# Varying a minibinder against a ChsH2 OB-fold protein

Our target was the ChsH2 C-terminal OB-fold domain-containing protein.

Target sequence: MSGTSSHSLKNGVFVAPLEVAFPYKRTVGTLLSRFFTSLQKCHLEGTRGSDGRVYFPPAEFDPLTGAQLDEWVTLPDTGTVTTWAWQAIPEDGQPLAHPFAWALITLDGADVPILHAVDALRSDRIATGTRVKVRWAQERIGGITDIACFDLLGGA

Starting binder sequence: SEAEMRARVLKDFRLPVLMLFKKELKKLGLDPAGDTREEAYRYLKNQVSFFFPDPDGERAAQAALNILAQ

Nothing here was measured: every structure and every outcome is a computed prediction.

## Phe21Tyr

We begin in the binder's second helix, where Phe21 rested against the target's Leu115. The predicted effect of changing it to tyrosine was neutral for binding. Tyr21 kept that contact and also reached the target's Leu104, while the binder shifted its pose. The added hydroxyl was apparently tolerated without being useful, so the starting design remained the incumbent, our best design so far and the basis for the next mutant.

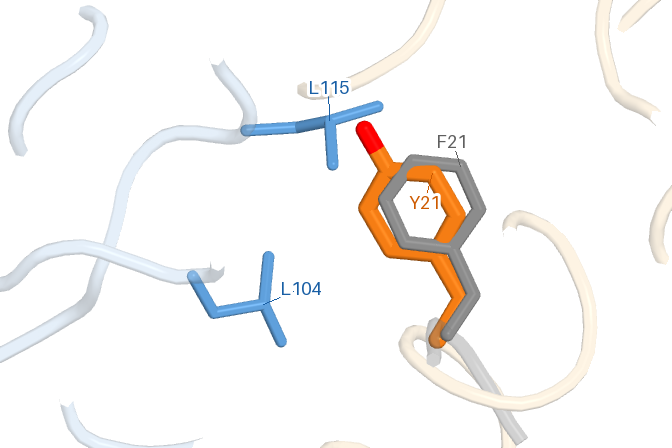
Phe21Tyr, with the old side chain in gray, the new one in orange, and target residues Leu104 and Leu115 in blue. Throughout, dashed lines are the polar contacts of just the one model drawn; only those that persist from model to model count as bonds in the text.

## Phe51Val

In the binder's third helix, Phe51 lay against the target's Leu115 and Ile144, and this mutant cut it down to valine. Relative to the incumbent, predicted binding persisted essentially unchanged. Val51 made no lasting contact with the target, which suggests that the ring contributed little in this particular design. Phenylalanine stayed.

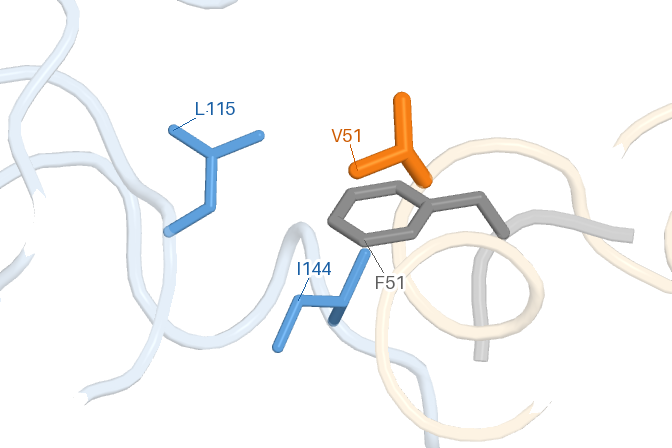
Phe51Val beside target residues Leu115 and Ile144.

## Asp12Lys

Asp12, in the binder's first helix, had no stable contact with the target, and lysine reversed its charge. By prediction, Asp12Lys left the binder holding the target far more tightly. Lys12 formed a hydrogen bond to the backbone of the target's Gly93, and its own backbone bonded to the target's Gln94. The likely reason is that lysine is long and can donate a hydrogen bond to a backbone carbonyl, which aspartate cannot. This mutant became the incumbent.

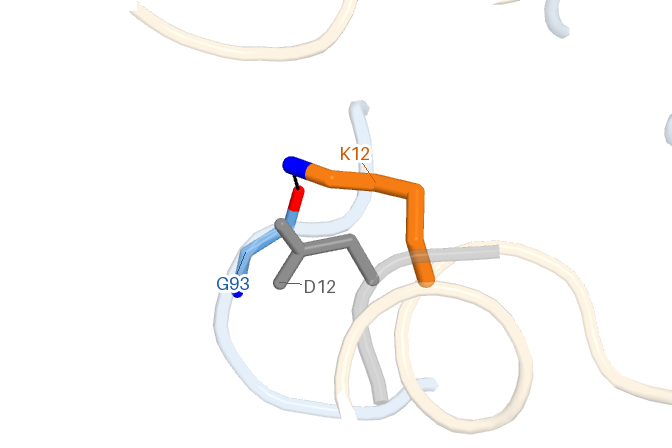
Asp12Lys with the target's Gly93.

## Lys23Asp

Here the charge was reversed the other way, at a lysine in the binder's second helix that only grazed the target's Thr83. Modelled binding with Lys23Asp held. Asp23 had no persistent partner, although the neighbouring binder residue Glu24 picked up a contact with the target's Leu104. So light a touch was presumably cheap to lose. The mutation was not kept.

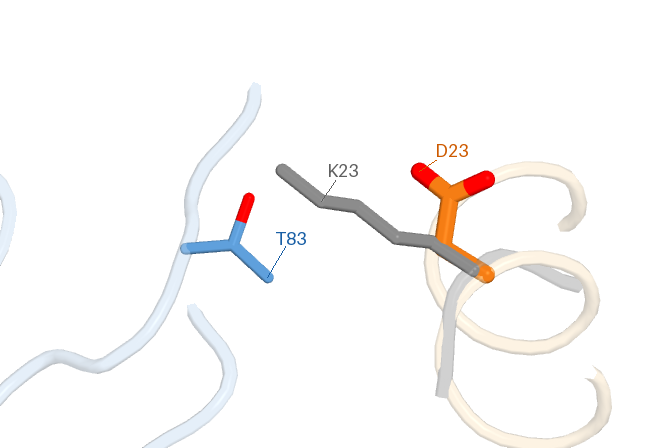
Lys23Asp near the target's Thr83.

## Pro55Tyr

Pro55 sat in a binder loop without engaging the target, and this mutant put tyrosine there. The computed effect on binding was neutral. The tyrosine found no regular partner either, and an aromatic ring probably offers little without a surface to lie against. The incumbent stood.

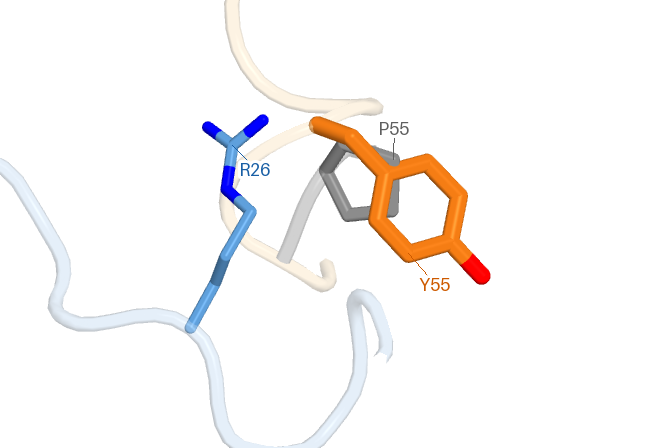
The binder's Pro55Tyr mutation, shown with target residue Arg26.

## Asp54Asn

Next door, the binder's Asp54 had touched the target's Arg26 in the starting design but had no lasting contact in the incumbent. With asparagine in its place, predicted binding stayed about level. Asn54 merely brushed the target's Val28, and the negative charge appeared to be dispensable. With nothing gained, aspartate remained.

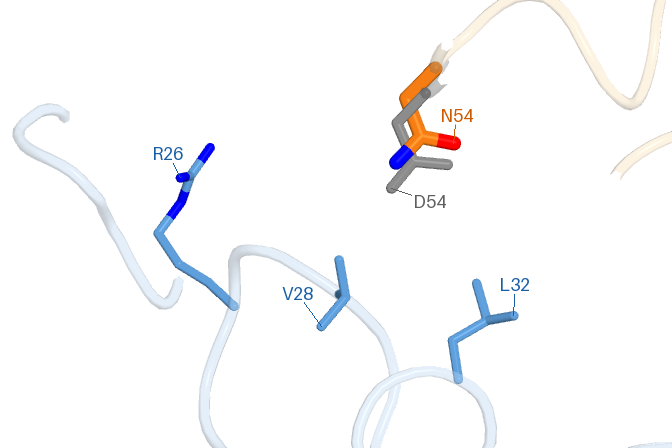
Asp54Asn with target residues Arg26, Val28 and Leu32.

## Glu58Val

Glu58, in the binder's fourth helix, made no sustained contact with the target. Changing it to valine was expected to leave the binder attached less tightly. Val58 made no such contact either, so the contacts do not explain the loss. Valine's poorer fit to helices or the missing charge might have mattered. The mutant was set aside.

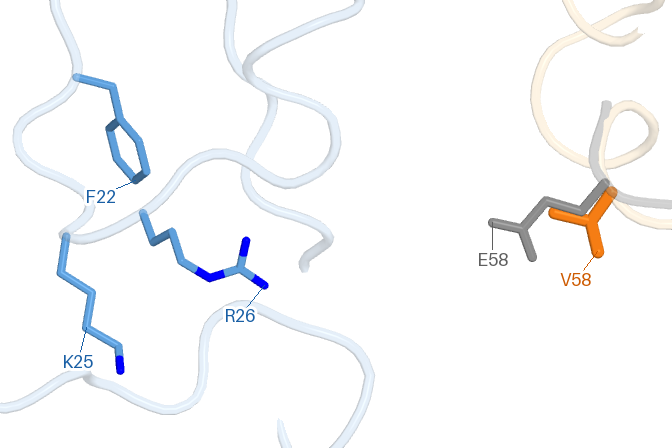
Glu58Val with target residues Phe22, Lys25 and Arg26.

## Lys12His

Now back to the binder's Lys12, which was hydrogen bonded to the target's Gly93 and Gln94. With histidine there, predicted binding worsened. His12 kept the backbone bond to Gln94 and leaned against that residue, but the bond to Gly93 was gone. Taken with the aspartate result, this suggests that lysine's reach and charged tip were what suited this target loop. Lysine stayed.

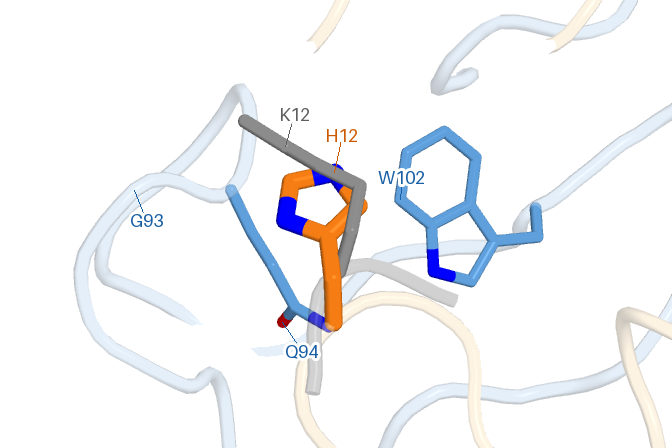
Lys12His among target residues Gly93, Gln94 and Trp102.

## Arg14Lys

Arg14, in a binder loop, formed a salt bridge with the target's Glu91. Exchanging it for lysine had a neutral effect on computed binding. Lys14 preserved the salt bridge and also lay against Glu91, so the positive charge probably mattered more than the group carrying it. The incumbent kept its arginine.

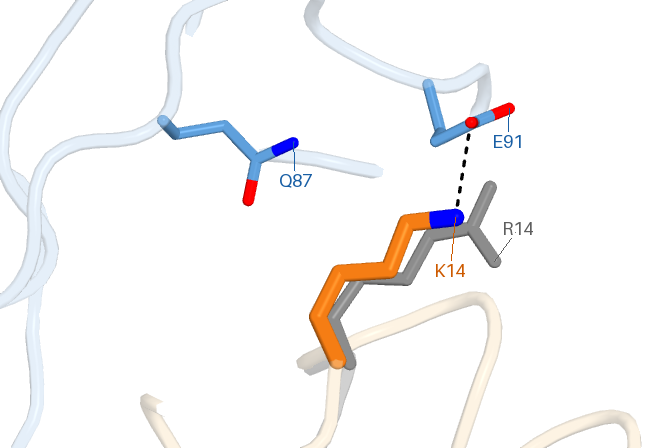
Arg14Lys with the target's Gln87 and Glu91.

## Leu20Tyr

Leu20, in the binder's second helix, nestled against Thr83, Trp84 and Leu104 on the target's strands, and here it became tyrosine. Relative to the incumbent, predicted binding deteriorated sharply. Tyr20 still met Thr83 and Leu104 but traded Trp84 for the target's Thr82, and farther away the binder's Glu39 lost contact with the target's Leu64. A reasonable reading is that the longer, rigid ring with its polar tip could not settle where leucine did. Leucine was retained.

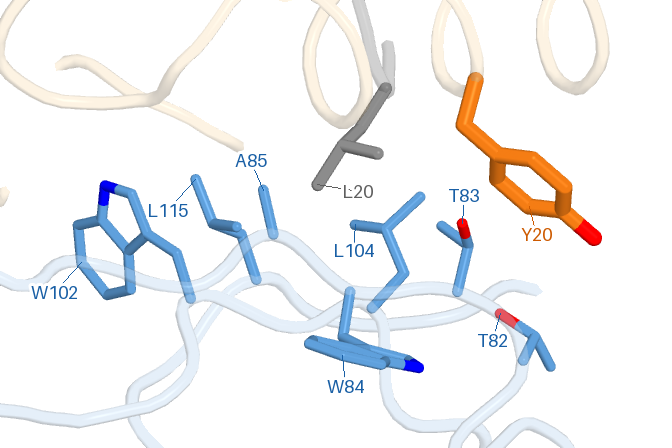
Leu20Tyr amid target residues including Thr82, Thr83, Trp84 and Leu104.

## Pro55Glu

This mutant placed glutamate at the binder's Pro55, which still had no regular target partner. By prediction, Pro55Glu left the binder holding on about as tightly. Glu55 formed no stable contact, not even with the target's positively charged Arg26. Since proline, tyrosine and glutamate all fared alike, this loop position seemed to have little say in binding. The incumbent was unchanged.

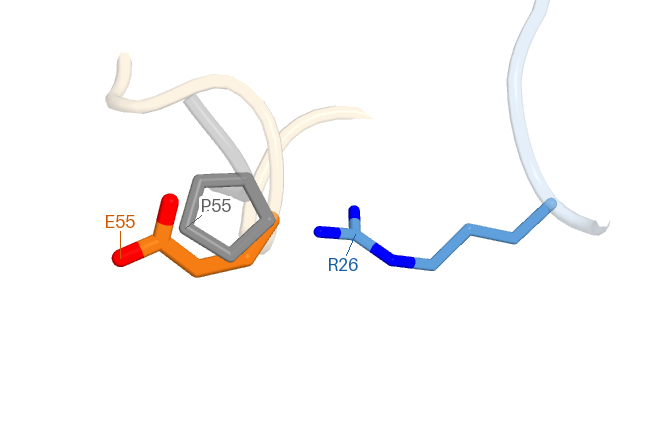
The binder's Pro55Glu mutation, shown with target residue Arg26.

## Glu24Val

Glu24, in the binder's second helix, rested on the target's Pro113. With valine in its place, modelled binding worsened greatly. Val24 still touched Pro113, but over in the third helix the binder's Phe50 came away from the target's Leu32 and Phe35. The short, branched side chain may have changed how the helices sat on the target, at the expense of hydrophobic contacts elsewhere. Glutamate stayed.

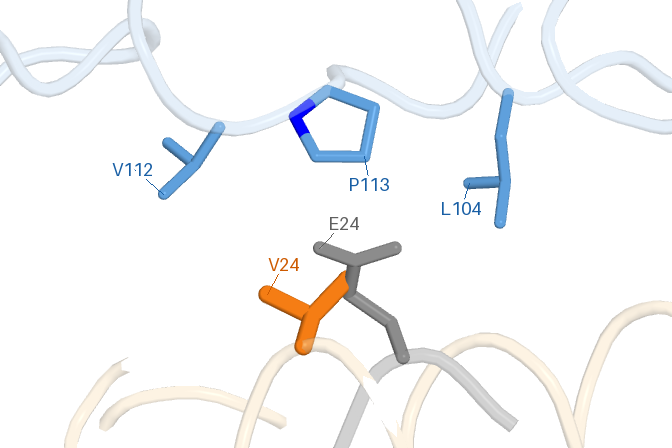
Glu24Val with target residues Leu104, Val112 and Pro113.

## Asn46Trp

Asn46, in the binder's third helix, touched the target's Ala59 and was replaced by the much larger tryptophan. The predicted effect was unfavorable for binding. Trp46 spread across the target's Tyr55, Phe56, Pro57, Ala59, Pro63 and Val112, and hydrogen bonded to the backbone of Pro57. Meanwhile, the binder's Glu39 lost its contact with Pro63, and the binder's Arg42 lost its bond to the backbone of the target's Asp62. Making room for the ring may have cost more than its new contacts returned, and the mutant was dropped.

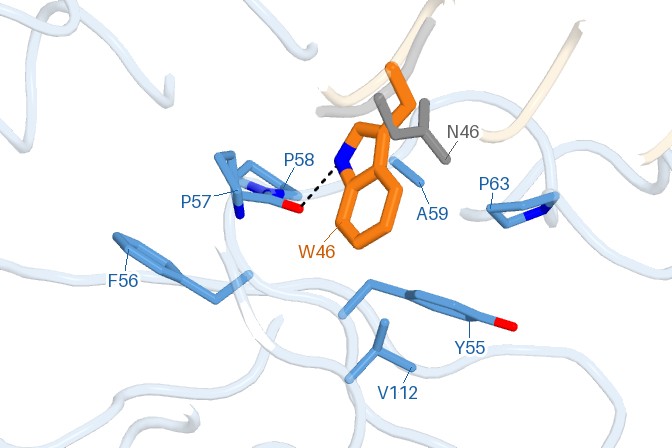
Asn46Trp among target residues including Tyr55, Phe56, Pro57, Ala59, Pro63 and Val112.

## Glu58Trp

Tryptophan was also tried at the binder's Glu58, which had no firm contact with the target. Compared with the incumbent, computed binding deteriorated. Trp58 did not engage the target, so again the contacts offer no explanation. Valine and tryptophan differ greatly in shape, but both replace a charge with a hydrophobic group, hinting that glutamate's charge or polarity was useful. It stayed in place.

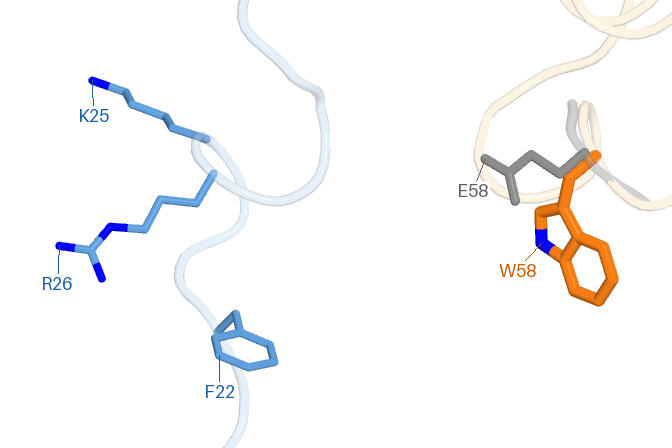
Glu58Trp with target residues Phe22, Lys25 and Arg26.

## Val17Ala

Val17, in the binder's second helix, sat against the target's Trp102 and Leu115. Trimming it to alanine was predicted to leave the binder gripping the target more tightly. Ala17 kept only Trp102, but look at its neighbours in the binder: Phe13 gained a backbone hydrogen bond to Trp102, Arg14 settled against the target's Glu91, and Pro16 met the target's Ala85.

There was a price, as the binder's Glu39 left the target's Pro63 and Leu64, and the binder's Arg42 lost its bond to the backbone of the target's Asp62. Still, the smaller side chain probably let the stretch around it sit closer to the target. This mutant, carrying Asp12Lys/Val17Ala, became the incumbent.

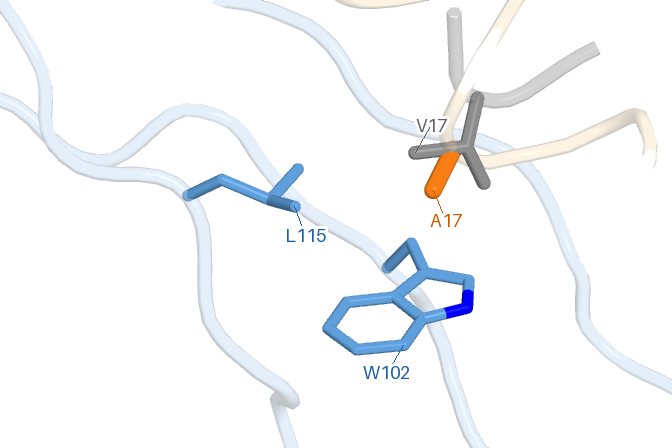
Val17Ala beside the target's Trp102 and Leu115.

## Phe51Ile

In this incumbent, the binder's Phe51 lay against the target's Trp102 and Ile144. With isoleucine there, predicted binding worsened severely. Ile51 only skimmed Ile144. The binder's Phe13 lost both its hydrogen bond and its packing with Trp102, and its Pro16 left the target's Ala85, although its Arg42 gained a contact with the target's Gly66.

Recall that valine, also branched and aliphatic, had been tolerated here. That was before Asp12Lys and Val17Ala, so the ring may have become important only once the binder sat with it against Trp102. Isoleucine was not adopted.

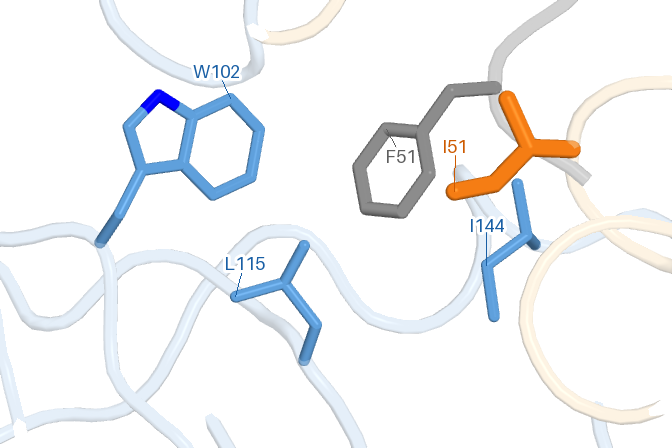
Phe51Ile with target residues Trp102, Leu115 and Ile144.

## Phe51Trp

The same binder residue, Phe51, still touching the target's Trp102 and Ile144, was then changed to tryptophan. The predicted effect was favorable for binding. Trp51 kept those partners and extended to the target's Pro95 and His116. In this background, the broader ring probably filled space that phenylalanine left open and isoleucine could not reach. This mutant became the incumbent.

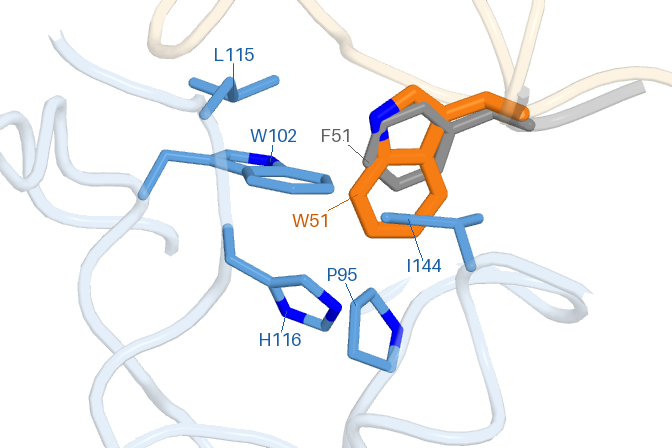
Phe51Trp among target residues Pro95, Trp102, Leu115, His116 and Ile144.

## Asp12Lys/Val17Ala/Phe51Trp

The best design overall combined these three mutations. It was predicted to bind far better than the starting design, and its interface was modelled with confidence.

Final binder sequence: SEAEMRARVLKKFRLPALMLFKKELKKLGLDPAGDTREEAYRYLKNQVSFWFPDPDGERAAQAALNILAQ

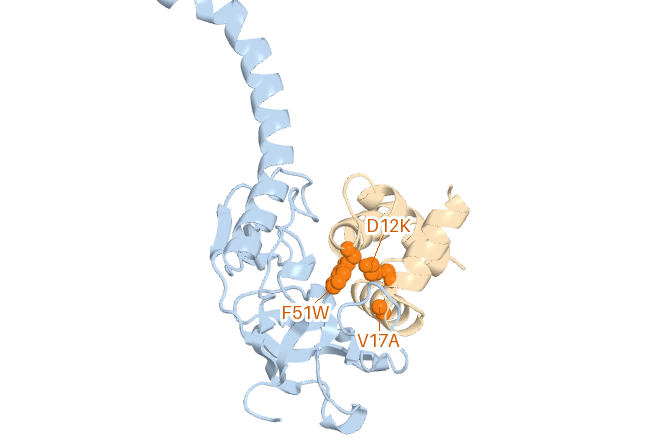
The whole final complex, with the target in pale blue, the binder in pale orange, and the side chains that differ from the start as orange spheres.

So what did this target want from a binder? Along the target loop from Glu91 to Gln94, the predictions favored long, positively charged side chains: lysine at binder position 12 to reach the backbone, and either arginine or lysine at 14 to pair with Glu91.

Around the target's Trp102, they favored hydrophobic side chains of well-matched size. That meant a small alanine at binder position 17, leucine at 20 against the strands and, with Lys12 and Ala17 present, a broad aromatic ring at 51, where tryptophan did best.

Other binder residues carried the final interface without ever being varied. Phe13 met the target's Trp102 and Leu115, Pro16 lay along target residues Ala85 to Gln87, and Gln47 bonded to the target backbone at Pro113 and Leu115. Phe50 occupied the target's hydrophobic patch of Leu32, Phe35, Phe36, Pro57 and Ile144. The mutations tried at binder positions 21, 23, 54 and 55 made little predicted difference.

The predictions argued against aspartate or histidine at binder position 12, tyrosine at 20, valine in place of Glu24, tryptophan at 46, isoleucine at 51, and hydrophobic replacements for Glu58. Above all, they favored side chains that suited the fit of the whole interface, even when a bulkier choice touched more of the target.